The site on this CBS domain-containing protein from Chromatiaceae poses a problem of mixed chemistry. Aspartates and glutamates lie among basic side chains, beside strands that expose a tryptophan and a valine. A binder must cover nonpolar surface while compensating charged groups for the water they lose. Here the binder is a 124-residue nanobody, with residues numbered sequentially along each chain rather than by an antibody scheme. All structures, and all verdicts on whether binding rises, falls or holds, are computed rather than measured.

Target sequence: MDVGAVPDILNLTQRSHPMQTVAQVLQHKGNEVWTIDPDASVLDAIGEMARKDSGALVVVEGPRVLGMISERQYARGVALMGRSSRDTRVRDIMRADGPSVTPGTDVITCMQLITEHRTRHLPVMSDKELVGLVSIGDLVAAIIVDQQHTIEQLQSFIAIATG

Starting nanobody: QVQLQESGGGLVQAGGSLKLSCTASGLTFSIYKMGWFRQIARKKREFVASIKARSGRTNYLDSVKGRFIISRDDAKNTLYLQMNSLKPEDTAVYYCAALRNPASTFYNREDNYWGQGTQVTVSS

Predicted structure:
Amino acid sequence: MDVGAVPDILNLTQRSHPMQTVAQVLQHKGNEVWTIDPDASVLDAIGEMARKDSGALVVVEGPRVLGMISERQYARGVALMGRSSRDTRVRDIMRADGPSVTPGTDVITCMQLITEHRTRHLPVMSDKELVGLVSIGDLVAAIIVDQQHTIEQLQSFIAIATG
Amino acid sequence: QVQLQESGGGLVQAGGSLKLSCTASGLTFSIYKMGWFRQIARKKREFVASIKARSGRTNYLDSVKGRFIISRDDAKNTLYLQMNSLKPEDTAVYYCAALRNPASTFYNREDNYWGQGTQVTVSS
């Protein structure tokens, strides 16, 4: 009997529904990524987050990505430290050591990086070029879609086996 | 009503030089961060150089550093790009850009004014 002709139910979803990648997440949510100058004030950065409806900005100088700033950096670097957001520069509080991913990175790997590095956003890089940004919310949404496909495939398998 | 008009493009032999100009109207030129981008066929538009208002601080793409010089003349509302030691890989359409929001960057496309581009062709 050829085992390859009747796939193991535990492996069914891996063969018929490949793990989603960052590229697919970006295709669904869009490729927009909002950036900010490192010499801008933190007040300007918070204003840009509000205008763009984004929880994070990528810090860019010329062609180079320097880091990220989010509401977390504001809370910890400005508000709790008693600094003035008008007089504090983005470069002074930005996170410069955060991880990035590529369009080929799978969603599960992205979730592991978020947990390991305690971040809510991952810049997406392709050949040293910033091509997008994915949030924890974007990744959760992608995982939910993937689970729906898995459920549908299992339901289809059960229907075939009982019919 | 903002207009950015590039000029100075053309055909040049490898090793040669060209100077691009970008004349701006409909804006107060002296307060804008200005930049040059280029688009090589079938590729995304890439950053070449930028120059900040007032401070004059410049940034360059690594592959053009030392060969290209960005400058500005605020009295003439004109941005320049002196391109020396040109190589065939510098062949592209070159675009002038002005940054509307000084806190932002040129990667936020909605925050930019763009010119129509000028073709630079470097023959071997």

In the starting model, the binder's Lys33, Lys52 and Arg57 form salt bridges with the acidic patch at target Asp37 and Asp39. The third binding loop, CDR3, lies along target Trp34 to Asp37, and framework Phe47 rests on target Gly62 and Pro63.

The first mutant combines N101H, A103Y and S104R in CDR3, and it underperforms the starting design in silico. Originally, binder Asn101 hydrogen-bonds to target Glu48, Ala103 touches target Asp44 and shares a backbone hydrogen bond with Asp37, and Ser104 grazes target Thr35 and Asp37. The mutant cannot be placed reliably on the target. Larger side chains may crowd this closely fitted loop, though no single mutation can be blamed.

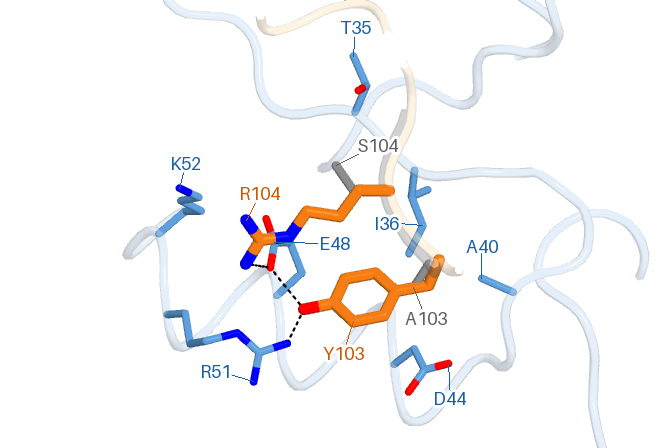
A103Y and S104R are shown near target Thr35, Asp44 and Glu48, with old side chains gray, new ones orange and target residues blue. Each close-up shows one of several predicted models, with close polar atoms joined by dashes; a bond that most other predictions lack is treated as absent in the text.

R57K, in CDR2, scores above the starting design. The binder's arginine pairs with target Asp39, whereas the lysine pairs with target Glu61, close to the positive charge of target Arg91. Since the mutation preserves charge, the gain may reflect how a compact amine fits among these residues compared with a broad guanidinium group. Lys57 is carried forward.

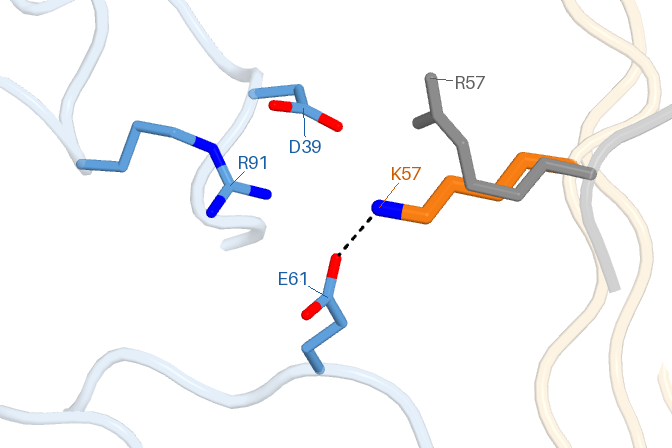
R57K is shown with target Asp39, Glu61 and Arg91.

With K33H, K57Y and E110L together, predicted affinity is far lower than for the best design so far. Beforehand, binder Lys33 in CDR1 pairs with target Asp37, Lys57 pairs with target Glu61, and Glu110 in CDR3 lies against target Trp34. No dependable complex emerges afterward. Removing positive partners for an acidic surface is a plausible cause, but the mutations' separate effects are unknown.

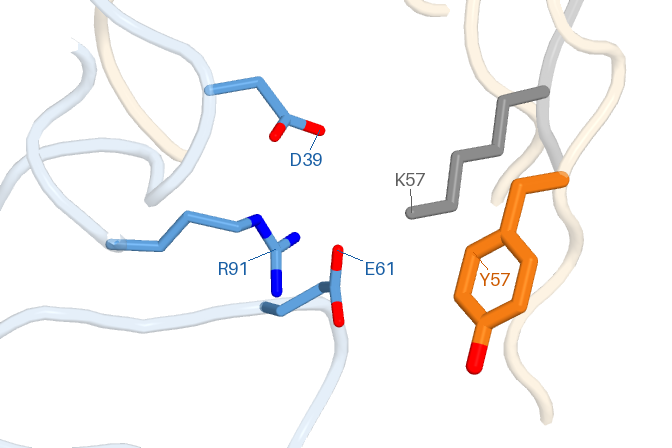
K57Y is shown beside target Asp39, Glu61 and Arg91.

The CDR3 pair L99T and Y107L outperforms the best design so far in silico. Binder position 99 has no lasting target contact in either form, while Leu107 takes over the tyrosine's contact with target Val60, a natural partner for an aliphatic side chain. Elsewhere, binder Ala103 moves from target Asp44 to Ile36, and Asn108 gains a hydrogen bond to the backbone of target Val33. Binder Asn101 loses its bond to target Glu48, and Glu110 leaves target Trp34. Either mutation could be responsible, and both are kept.

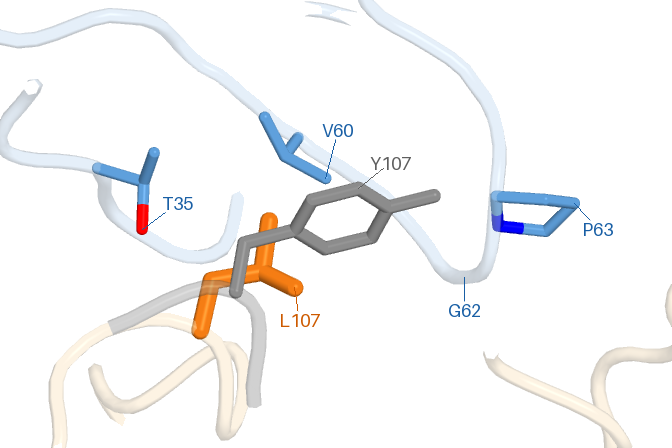
Y107L is shown with target Thr35, Val60, Gly62 and Pro63.

N101R alone scores below this new best design. Binder Asn101 now has no persistent partner, whereas arginine forms a salt bridge with target Glu48 and lies against target Arg51. This brings its charge near both Arg51 and Lys52 of the target. The binder's own Lys52 gains a bridge to target Glu61 but approaches Arg91, and binder Asp62 loses its bridge to target Arg64. In this setting, repulsion and rearrangement may outweigh the new pairings.

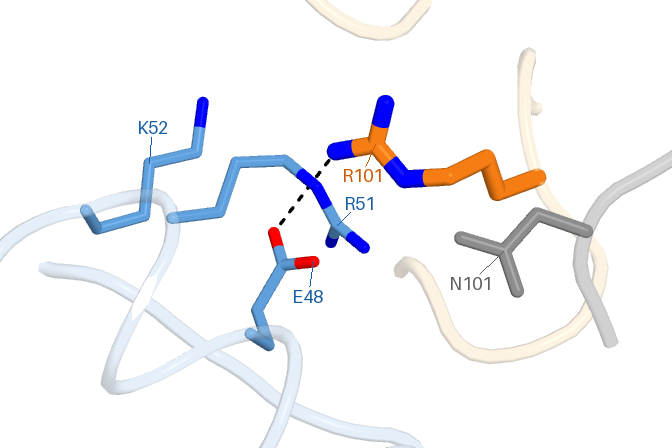
N101R is shown with target Glu48, Arg51 and Lys52.

Combining S55T with N101R also lowers predicted affinity. Binder position 55, in CDR2, holds no steady contact as serine or threonine. Arg101 again reaches target Glu48 at the price of approaching target Arg51 and Lys52, while binder Asn59 loses its hydrogen bond to target Arg64 and Asn108 comes off target Trp34. Threonine evidently does not rescue the arginine.

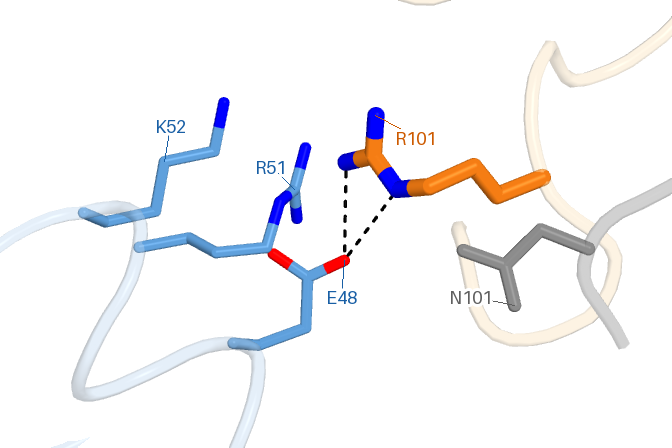
N101R is drawn beside target Glu48, Arg51 and Lys52.

S55D scores about level with the best design so far. Neither serine nor aspartate engages the target consistently, which probably explains why an added negative charge is tolerated despite the acidic site. Ser55 stays.

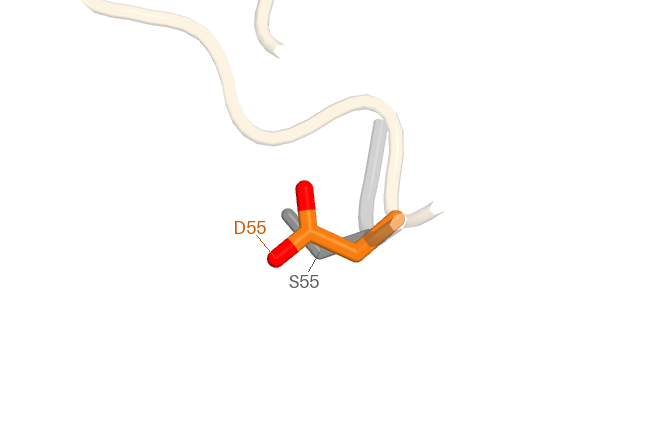
S55D is shown, with no target residue close enough to draw.

A mutant carrying K57R, N101R and R109L underperforms in silico. In this background, lysine and arginine at binder position 57 both bridge to target Asp39 and Glu61, so reaching Glu61 is not unique to lysine. Position 109, in CDR3, has no stable contact before or after. Arg101 once more pairs with target Glu48 near target Arg51 and Lys52, and binder Asn108 loses its bond to the target's Val33 backbone. N101R is the likeliest culprit, given its effect alone.

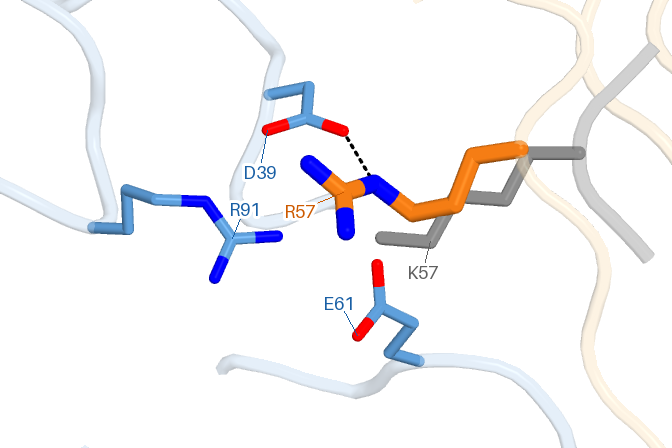
K57R is shown with target Asp39, Glu61 and Arg91.

Predicted affinity is higher with F106L, in CDR3. Neither side chain keeps a contact with the target, so the effect is presumably indirect, perhaps through the shape of the loop. Binder Lys33 now packs against target Asp37, Lys52 gains a bridge to target Glu61, and Lys57 packs against that same glutamate. In exchange, binder Lys57 gives up target Asp39, Asp62 gives up target Arg64, and Ala103 leaves target Ile36. Leu106 joins the best design so far.

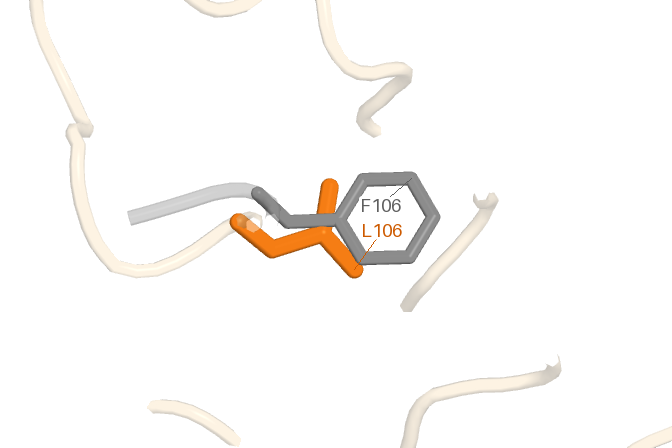
F106L is shown, with no target residue near enough to include.

On the Leu106 background, N101R scores far below the best design so far. Binder Asn101 only brushes target Glu48, yet with arginine the nanobody has no trustworthy placement. There are thus no new contacts to interpret, although the charge conflict seen earlier may contribute.

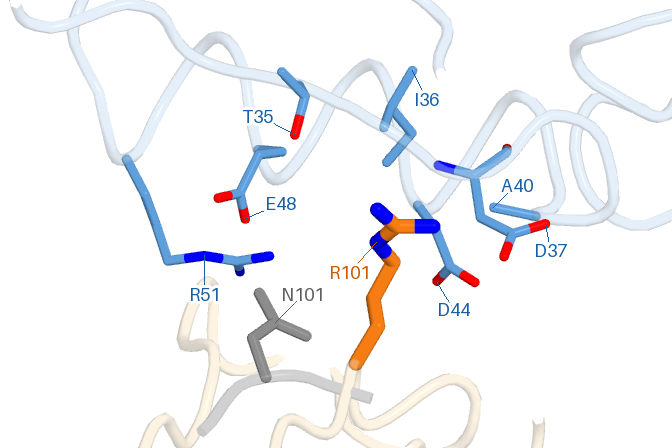
N101R is laid onto the earlier design's pose, near target Asp37, Asp44, Glu48 and Arg51.

A53I, in CDR2, leaves predicted affinity essentially unchanged. Neither residue has a regular partner on the target. Binder Asn108 regains its bond to the target's Val33 backbone, while the lysine contacts gained with F106L disappear. These shifts may offset one another, and Ala53 is retained.

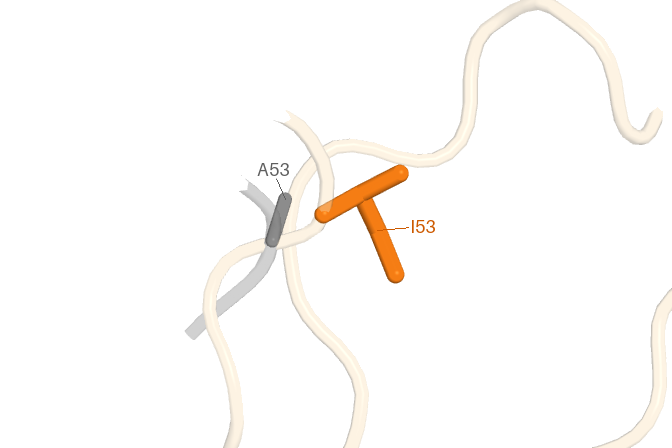
A53I is shown, with no target residue within drawing distance.

N101I underperforms the best design so far by a wide margin in silico. The light contact between binder Asn101 and target Glu48 gives way to a complex too uncertain to interpret. Isoleucine is neutral, so charge repulsion cannot explain every setback here. A branched, nonpolar side chain may suit neither the charged surroundings nor the loop's conformation.

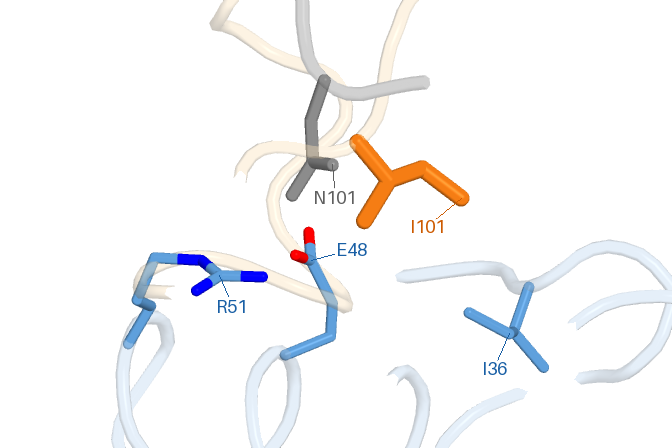
N101I is laid onto the earlier design's pose, beside target Ile36, Glu48 and Arg51.

K57H scores on a par with the best design so far. Histidine still packs against target Glu61 and replaces the lysine's salt bridge with a hydrogen bond, without the like-charge encounter with target Arg91. Weaker attraction may be balanced by weaker repulsion. Lys57 remains.

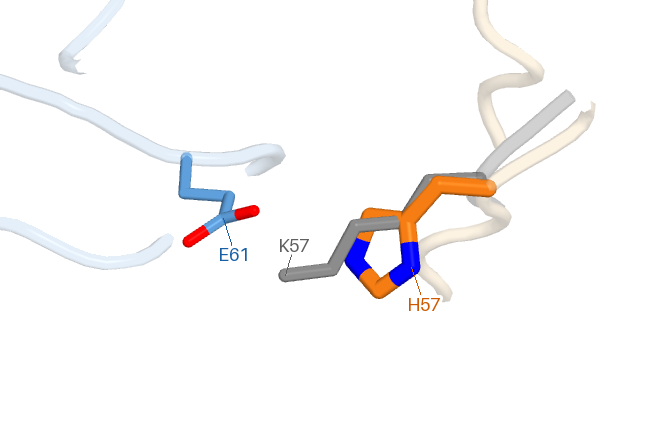
K57H is shown with target Glu61.

The CDR3 combination R100E, N101R and A103G outperforms the best design so far in silico. Binder position 100 has no sustained target contact in either form. Position 101 trades a glancing contact with target Glu48 for proximity to target Arg51, hardly an obvious benefit. Gly103 gives up alanine's packing on target Asp44 and makes the backbone hydrogen bond to Asp37 seen in the starting model. The lysine contacts gained with F106L are lost. Glycine's flexibility may help the loop settle, and Glu100 may offset the charge of its new neighbor, but neither idea is tested alone. All three mutations are carried forward.

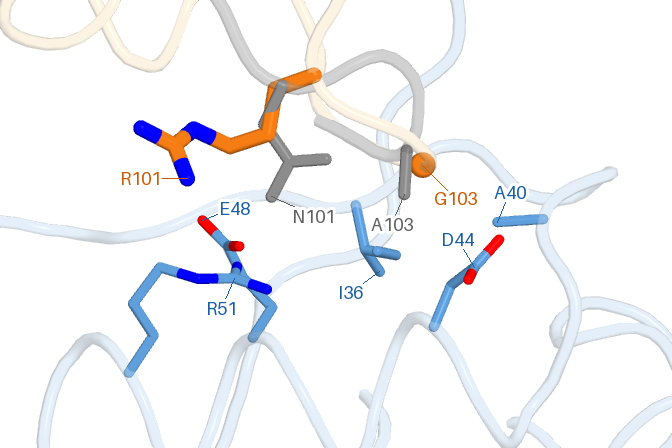
A103G and N101R are shown with target Ile36, Ala40, Asp44, Glu48 and Arg51.

S104L sharply lowers predicted affinity. Binder Ser104 lightly touches target Ile36, whereas leucine presses against the charged target Glu48. Binder Arg101 now lies against target Arg51, and Asn108 loses its packing on target Trp34. The larger, nonpolar side chain probably disturbs the loop while covering a carboxylate it cannot satisfy.

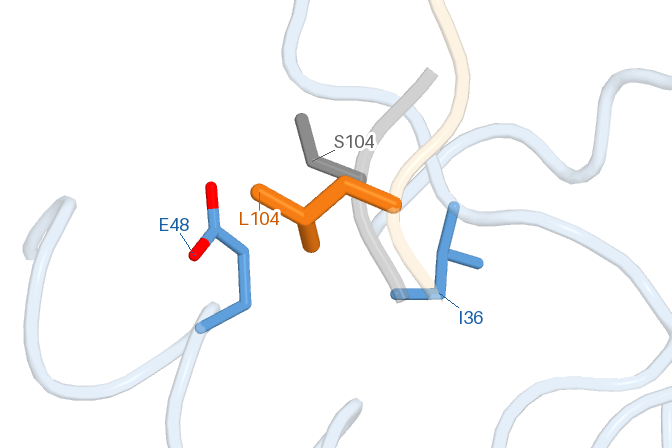
S104L is shown with target Ile36 and Glu48.

Together, R101D, L107W and R109Y score far below the best design so far. Binder position 101 exchanges one like-charged neighbor, target Arg51, for another, target Asp37. Trp107 keeps the contact with target Val60, adds Thr35 and hydrogen-bonds to the Gly62 backbone, but Tyr109 forfeits the salt bridge that Arg109 now makes with target Glu129. The nanobody shifts, breaking the backbone bond from Gly103 to target Asp37 and lifting Asn108 off target Trp34 and Thr35. Local gains appear not to repay this wider disruption, though the blame cannot be apportioned.

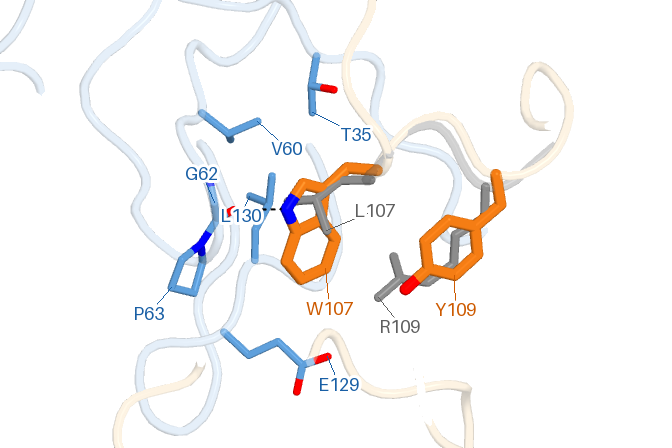
L107W and R109Y are shown near target Thr35, Val60, Gly62 and Glu129.

The best design overall carries R57K, L99T, R100E, N101R, A103G, F106L and Y107L. Its predicted affinity is far higher than that of the starting nanobody, and its interface is modelled with confidence.

Final sequence: QVQLQESGGGLVQAGGSLKLSCTASGLTFSIYKMGWFRQIARKKREFVASIKARSGKTNYLDSVKGRFIISRDDAKNTLYLQMNSLKPEDTAVYYCAATERPGSTLLNREDNYWGQGTQVTVSS

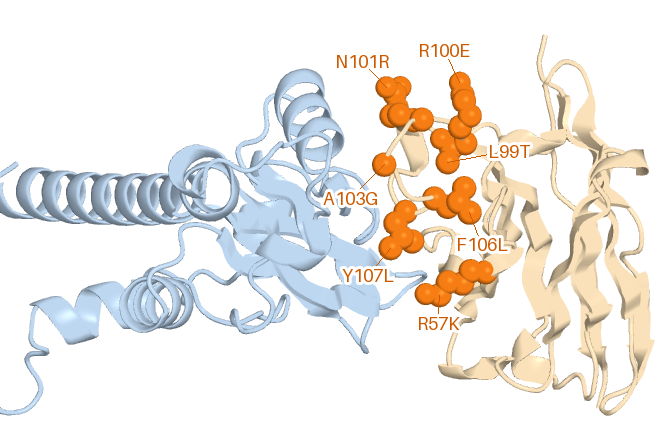
The whole final complex is shown with the target pale blue, the binder pale orange and side chains that differ from the start as orange spheres.

The predictions favor a binder whose CDR3 lies closely along target Trp34 to Asp37. Binder Gly103 supplies a backbone hydrogen bond, while Thr105 and Asn108, neither of which was varied, pack against this stretch and hydrogen-bond to target Thr35. Small residues appear to suit binder positions 103 and 104. Nonpolar cover comes from binder Leu107 on target Val60 and Phe47 on target Gly62 and Pro63, and leucine is preferred to phenylalanine at binder position 106 despite having no steady contact.

Around this core, the models favor partners for the target's carboxylates: binder Lys52 for Asp37 and Asp39, Arg109 for Glu129, and lysine or histidine at position 57 for Glu61. Binder positions 53 and 55 tolerate the single mutations tried but gain nothing. The predictions argue against a bulky nonpolar residue at 104, isoleucine at 101, and combinations that strip away salt bridges or displace CDR3. Position 101 faces both acidic and basic target residues and must be chosen with its neighbors, since arginine there is disfavored alone and appears in an improved design only alongside Glu100 and Gly103.